# Substitutions in a nanobody directed at a MerR-like DNA binding protein

The target was a MerR-like DNA binding protein from Bacillota, possibly a single domain of it.

Target sequence: MSKHITNYKPEDFAGLLNVSVKTLQRWDRDKILIAKRTPTDRRYYTYDQYLEFKGVTNDSNTKNNSC

Starting nanobody (the binder), numbered sequentially along the chain: QVQLVESGGGLVQAGGSLRLSCAVSGRTLNLRYMGWFRQAPGKEREFVAGIFRTRGGKYVADSAKGRFTISRDNAKNSVYLQMDSLKPEDTALYYCAAIDFGEGSYGGLFKPEEYWGQGTQVTVSS

Structure prediction before any mutation:
């Protein structure tokens, strides 16, 4: 197992994004962030999904160098 | 105060096209997700299309695939929905949504904020 491959339970992933589990469930229903499913139909999330929300943007334009 | 303002709605005949715009006013933001939702009278709100900034991903609901195209202008924090081959079933109030994750390196503490517009009406006549 590598440090770059991490699957998260909903409660753990919610903590990483600083949102509630209810928010994650709503985002899944609304196709904002679609949860992955185990064969037993349990939600999980991936490190790549974390990067979509917390990763550094390459093309961000800074105004006044304060951003 | 961040505000999302939709425009571009209206009345159009079946088979026609409309282009919706969602402009963000307020402070400069890094909106990682922007999307469109719709709600017809007596129905639940449903997802239409969404677009992520960081990985460029687009996601379109099955009901709109091949007909609707989402795009964004990151410099203006604007999102667009090109709607082609419109059907009477597409009649709804269309809402813009966005999630702000902020900018900066404040030790990892970050609380995402969701913003929703008031909606723009799209009516497709037979």
């Amino acid at each position: 197992m590598s440090k770059h491959i991490t699957n998260y339970k909903p409660e753990d992933f919610a903590g990483l994004l600083n949102v509630s589990v209810k928010t994650l469930q709503r985002w899944d229903r609304d196709k904002i962030l679609i949860a992955k499913r185990t064969p037993t139909d349990r939600r999980y999330y991936t490190y790549d999904q974390y990067l979509e929300f917390k990763g550094v943007t390459n093309d961000s334009n800074t105004k006044n160098n304060s951003c | 105060q961040v505000q999302l303002v939709e425009s571009g709605g209206g009345l159009v005949q079946a088979g026609g096209s409309l282009r919706l715009s969602c402009a963000v006013s307020g402070r400069t933001l890094n909106l990682r997700y922007m999307g469109w939702f719709r709600q017809a009278p007596g129905k639940e709100r449903e997802f239409v299309a969404g677009i992520f900034r960081t990985r460029g991903g687009k996601y379109v609901a099955d009901s709109a695939k091949g007909r609707f195209t989402i795009s964004r202008d990151n410099a203006k924090n604007s999102v667009y929905l090109q709607m082609d081959s419109l059907k009477p079933e597409d009649t709804a109030l269309y809402y813009c949504a966005a999630i702000d994750f902020g900018e900066g390196s404040y030790g990892g503490l970050f609380k995402p904020e969701e913003y929703w517009g008031q909606g723009t009406q799209v009516t497709v006549s037979s």

Nothing was tested at the bench, and all structures and effects on binding are computational predictions.

## Step 1. F101Y

Predicted binding after F101Y was stronger. The starting design could not be placed reliably on the target. With tyrosine at this CDR3 position, the binder's Tyr101 hydrogen-bonded to the backbone of target Leu17 and rested against target Phe53 and Lys54. Tyrosine adds only a hydroxyl to phenylalanine, so it plausibly supplied a polar anchor while keeping a ring suited to nonpolar contact. The variant became the current lead.

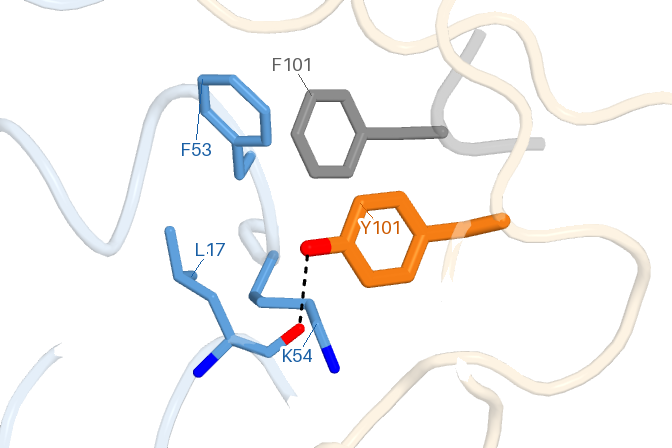
F101Y near target Leu17, Phe53 and Lys54, with the old side chain in gray, the new one in orange and target residues in blue. These views use one predicted model apiece and draw its polar contacts as dashes; the text goes by what most predictions agree on, which may be fewer bonds.

## Step 2. F52W

The F52W variant was predicted to bind less strongly than the current lead. The binder's Phe52, in CDR2, had lain against target Glu52 and Phe53, whereas the tryptophan variant had no dependable binding arrangement. The larger ring may have fitted poorly against this helical surface. Phe52 was retained.

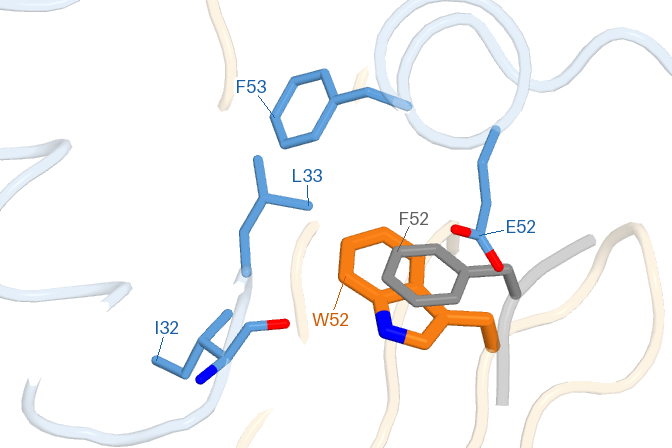
F52W with target Ile32, Leu33, Glu52 and Phe53.

## Step 3. R55G

The computed verdict on R55G was greatly reduced binding. The binder's Arg55, also in CDR2, had contacted target Leu51 and Glu52, and without it the position of the nanobody became uncertain. Glycine offers no side chain to those residues and makes a loop more flexible, either of which could have contributed. The substitution was dropped.

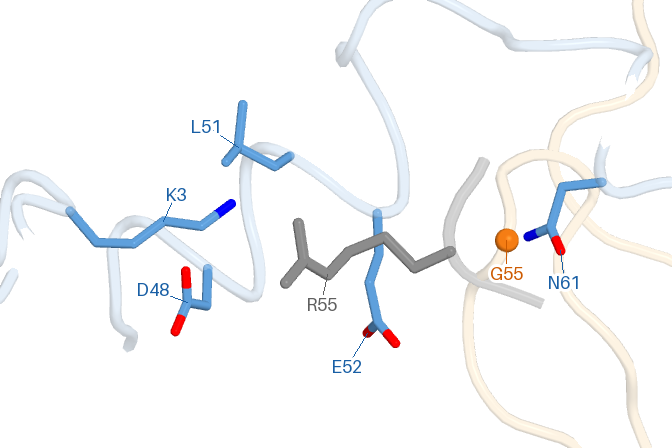
R55G, laid onto the earlier design's pose, with target Asp48, Leu51 and Glu52 among the residues drawn.

## Step 4. R32Y

Introducing R32Y resulted in a predicted loss of binding. In CDR1, the binder's Arg32 had hydrogen-bonded to the backbone of target Phe53 and Gly55 and leaned on target Lys54. The tyrosine variant yielded no trustworthy complex. A broad, rigid ring may have been hard to accommodate at the end of this target helix. The current lead was unchanged.

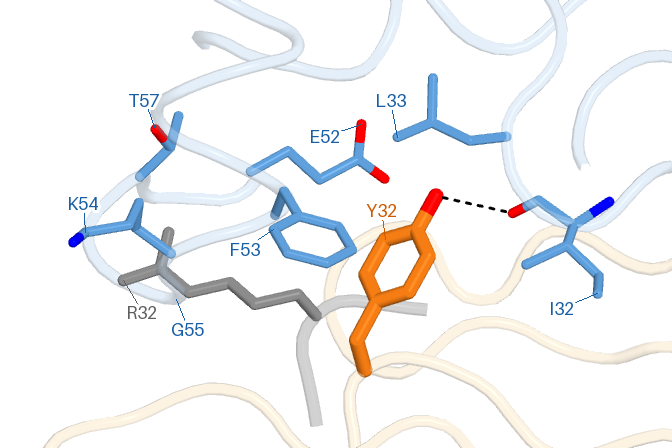
R32Y with target Phe53, Lys54, Gly55 and neighbouring residues.

## Step 5. Y33I+Y59I

Modelled binding after Y33I+Y59I was much weaker. The binder's Tyr33 (CDR1) had contacted target Ile32, and its Tyr59 (CDR2) had hydrogen-bonded to target Glu52. The double variant could not be positioned with confidence. Isoleucine has neither a flat ring nor a hydroxyl, but the loss could not be assigned to one position because both changed together. Both substitutions were discarded.

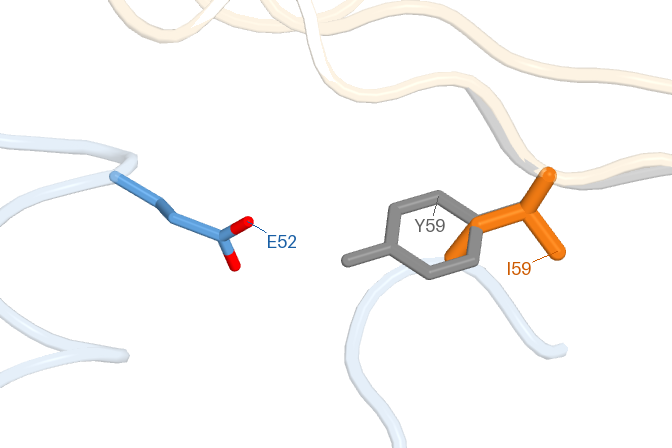
Y59I, laid onto the earlier design's pose, with target Glu52.

## Step 6. Y33W

In the prediction, the Y33W variant bound more strongly than the current lead. The binder's Trp33 lay against Ile32 in a target loop, just as Tyr33 had, so no new partner explained the gain. The broader indole ring may have covered this hydrophobic side chain more fully. Y33W was carried forward.

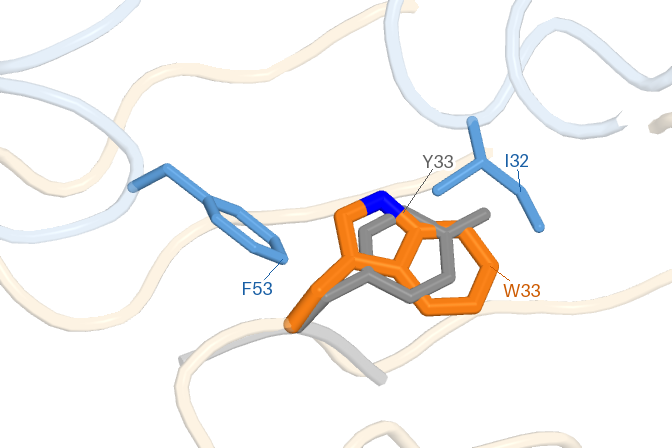
Y33W with target Ile32 and Phe53.

## Step 7. F52W

The predicted verdict on F52W, now alongside Trp33, was sharply reduced binding. The binder's Trp52 kept the contacts that Phe52 had made with target Glu52 and Phe53 and also reached target Leu33, while binder Pro112 gained contact with target Phe53. However, binder Tyr101 lost its hydrogen bond to the target Leu17 backbone. The extra bulk may have disturbed that anchor, at a cost the new contacts did not repay. Phe52 again stayed.

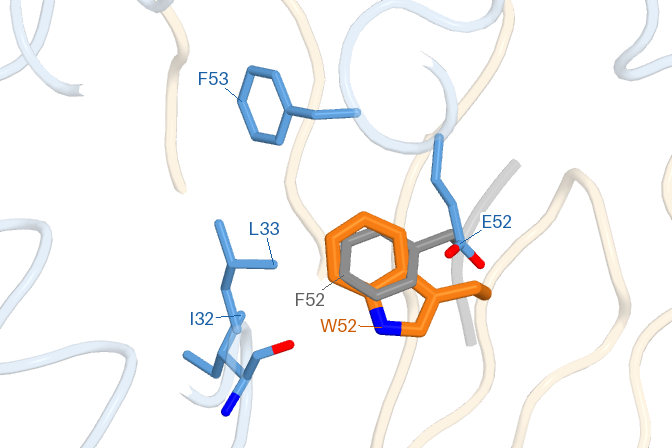
F52W in the Trp33 background, with target Ile32, Leu33, Glu52 and Phe53.

## Step 8. R32V+R55S

Adopting R32V+R55S brought a computed improvement in binding. The binder's Arg32 had contacted target Phe53 and Lys54 and hydrogen-bonded to the target Gly55 backbone, whereas Val32 kept only the Phe53 contact. Binder Arg55 had by now only grazed target Asp48, Leu51 and Glu52, but Ser55 sat against Glu52 and hydrogen-bonded to it.

A compact nonpolar group beside an aromatic ring and a short hydroxyl beside a carboxylate are both reasonable matches, although their contributions were not separated. Evidently neither arginine was indispensable. The double variant became the current lead.

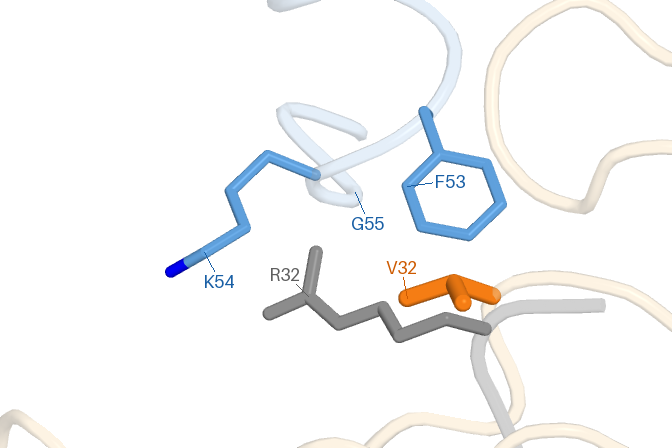
R32V with target Phe53, Lys54 and Gly55.

## Step 9. N30I+S55F

Binding after N30I+S55F was predicted to be weaker. The binder's Asn30 (CDR1) had brushed target Lys54, and Ile30 made no consistent contact. Binder Phe55 lay against target Leu51 and Glu52 but could not reproduce the serine's hydrogen bond to Glu52. The nanobody shifted, and its Lys111 met target Asn18. Losing the hydrogen bond was a plausible cause, although N30I or the shift could also have mattered. Neither substitution was kept.

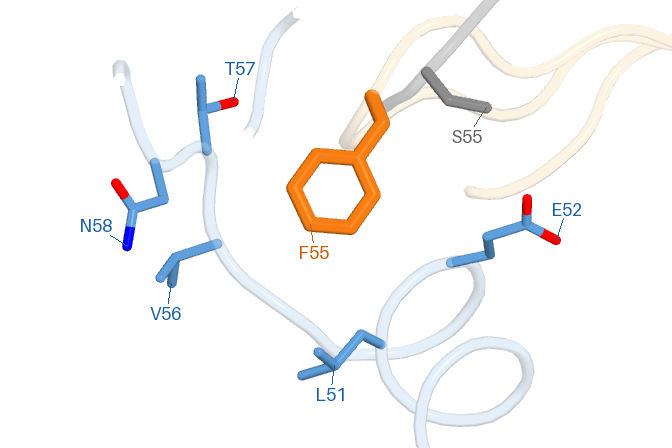
S55F with target Leu51, Glu52 and nearby residues.

## Step 10. G57T

The G57T variant appeared, in the model, to bind less strongly than the current lead. The binder's Gly57 (CDR2) had made only marginal contact with target Glu52, while Thr57 pressed against it and formed a hydrogen bond. Elsewhere, binder Tyr59 lost contact with target Lys31, and binder Ile99 with target Ile32. The local gain may have been outweighed by looser contact with that target loop. Gly57 was retained.

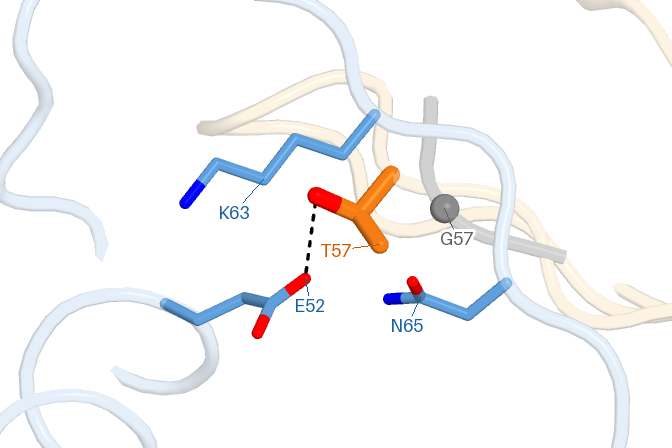
G57T with target Glu52, Lys63 and Asn65.

## Step 11. T54L+P112A

The modelled verdict on T54L+P112A was improved binding. In CDR2, the binder's Thr54 had hydrogen-bonded to the target Glu52 backbone and contacted target Gly55 and Thr57. Leu54 instead lay against target Leu51 and Gly55. In CDR3, binder Pro112 had contacted target Val19, whereas Ala112 met target Trp27.

The binder also moved. Its Ser55 gained a hydrogen bond from its own backbone to target Glu52, its Phe110 reached target Lys54, and its Ile99 left target Ile32 and Phe53. The new nonpolar pairings may have favored this arrangement, but neither substitution could be credited alone. Both entered the current lead.

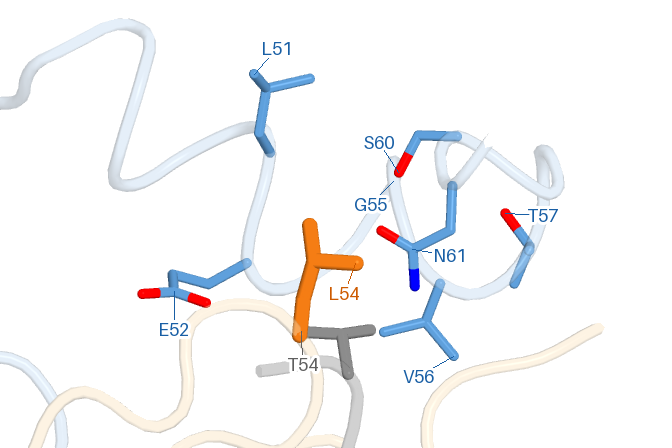
T54L with target Leu51, Glu52, Gly55 and nearby residues.

## Step 12. L109K

Introducing L109K produced essentially no change in predicted binding. At this CDR3 position of the binder, leucine and lysine alike only skimmed target Asn18. The side chain probably lay too far toward the rim of the interface for its charge to matter. Leu109 was left in place.

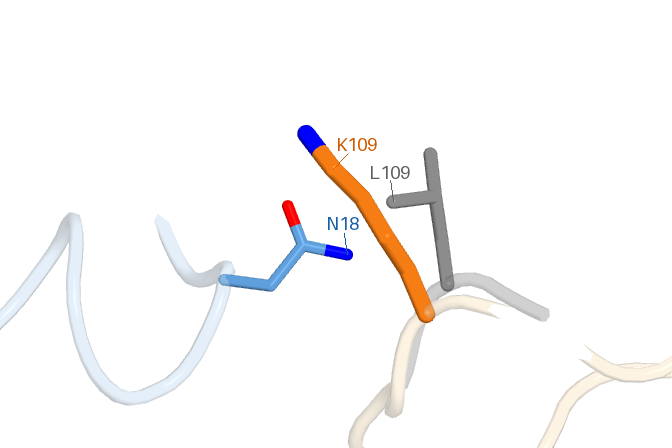
L109K with target Asn18.

## Step 13. E114I

Computed binding after E114I was far weaker. The binder's Glu114 (CDR3) had formed a salt bridge with target Arg26 and a hydrogen bond with target Trp27. Ile114 could make neither and contacted target Ile32 instead.

As the nanobody shifted, its Ile99 regained target Ile32, the backbone of its Gly108 hydrogen-bonded to target Asn18, and its Leu109 met target Val19. Meanwhile, binder Leu54 lost target Leu51, and binder Phe110 lost both its backbone hydrogen bond to target Asn18 and its contact with target Lys54. The carboxylate thus seemed to help orient the whole binder, and Glu114 was kept.

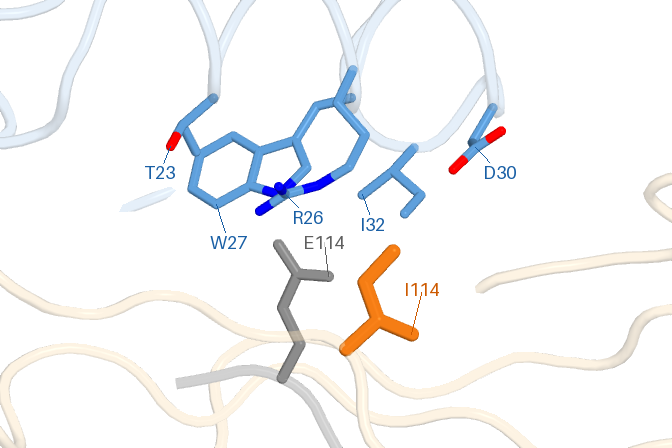
E114I with target Thr23, Arg26, Trp27, Asp30 and Ile32.

## Step 14. Y101P

The Y101P variant was expected to bind much less strongly than the current lead. The binder's Tyr101 had hydrogen-bonded to the target Leu17 backbone and nestled among target Leu17, Phe53 and Lys54. Pro101 kept only Phe53. Binder Ile99 regained target Ile32 and Phe53, but binder Phe52 lost target Leu33 and Phe53, and binder Leu54 lost target Leu51. Proline lacks the reach and hydroxyl of tyrosine and constrains the backbone, which may explain why the disruption extended to CDR2. The substitution was rejected.

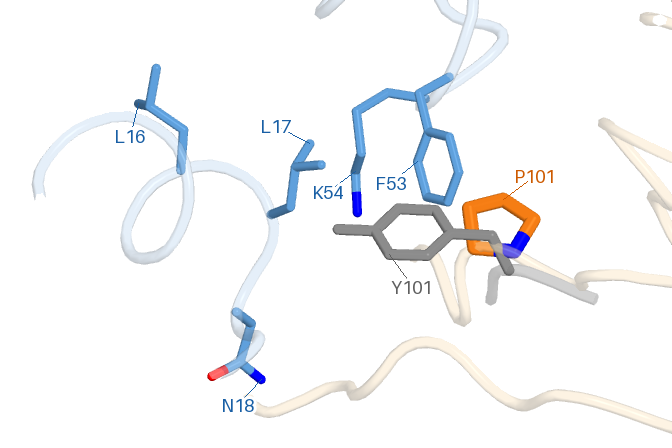
Y101P with target Leu16, Leu17, Asn18, Phe53 and Lys54.

## Step 15. Y101R+E114S

The predicted verdict on Y101R+E114S was severely reduced binding. The binder gave up both the tyrosine that engaged target Leu17, Phe53 and Lys54 and the glutamate that engaged target Arg26 and Trp27, and no reliable complex emerged. Arginine would bring a positive charge near target Lys54, and serine cannot form a salt bridge. Their separate effects were unresolved, and neither was carried forward.

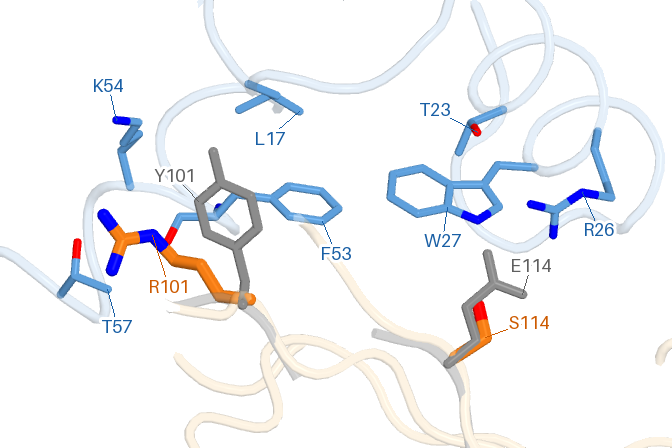
Y101R+E114S, laid onto the earlier design's pose, with target Leu17, Arg26, Trp27, Phe53 and Lys54 among the residues drawn.

## Step 16. F52L

Taking on F52L led to a large modelled loss of binding. The binder's Phe52 had contacted target Leu33, Glu52 and Phe53, and Leu52 no longer reached Leu33. The nanobody shifted, and its Leu54 lost target Leu51. Together with the tryptophan results, this suggested a site matched to the size and shape of a phenyl ring. Phe52 was retained.

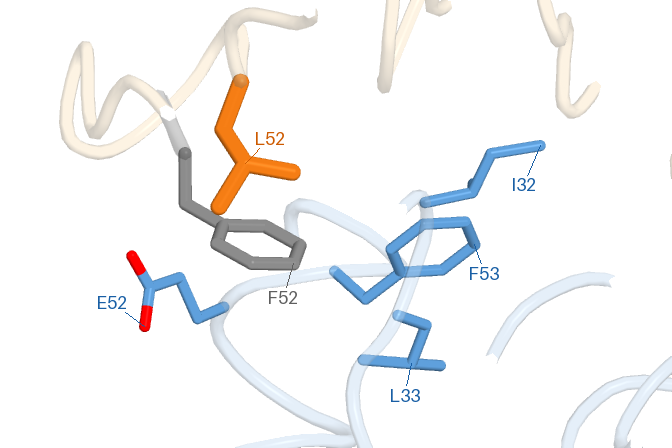
F52L with target Ile32, Leu33, Glu52 and Phe53.

## Final design and what the predictions favored

The best design was that of step 11, carrying R32V+Y33W+T54L+R55S+F101Y+P112A. It was predicted to bind far better than the starting nanobody, and its interface was modelled with moderate confidence.

Final sequence: QVQLVESGGGLVQAGGSLRLSCAVSGRTLNLVWMGWFRQAPGKEREFVAGIFRLSGGKYVADSAKGRFTISRDNAKNSVYLQMDSLKPEDTALYYCAAIDYGEGSYGGLFKAEEYWGQGTQVTVSS

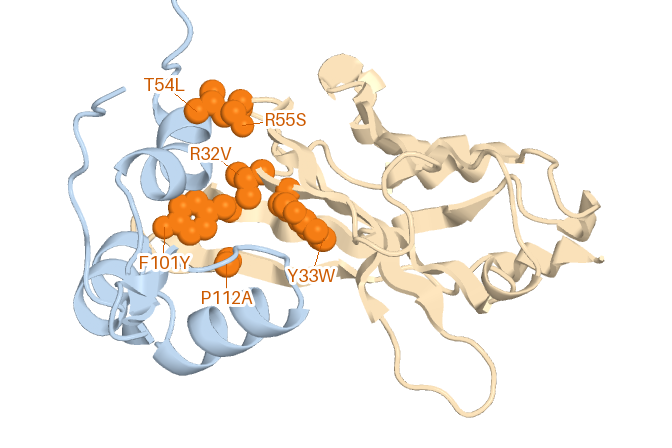
The final complex, with the target in pale blue, the binder in pale orange and side chains that differ from the start as orange spheres.

The predictions favored a largely nonpolar interface held by well-placed polar anchors. Binder position 101 called for tyrosine, with its ring against target Phe53 and Lys54 and a hydrogen bond to the target Leu17 backbone. Position 114 called for glutamate facing target Arg26 and Trp27. Phenylalanine was preferred at binder position 52, beside target Leu33, Glu52 and Phe53, and tryptophan at position 33, over target Ile32.

Support for other binder residues came from paired substitutions and was less direct: compact Val32 against target Phe53, hydrophobic Leu54 against target Leu51, hydrogen-bonding Ser55 at target Glu52 and small Ala112 against target Trp27. The binder's framework residues Phe37 and Phe47, never varied, joined Tyr59 in covering the target stretch from Asp30 to Ile34, while binder Ile99 met target Trp27 and binder Phe110 engaged target Asn18 and Lys54.

On the binder, the predictions argued against replacing Tyr101 or Glu114, exchanging Phe52 for a larger or smaller side chain, and placing tyrosine at 32, glycine at 55 or threonine at 57. They also disfavored gaining a local contact at the expense of established ones elsewhere.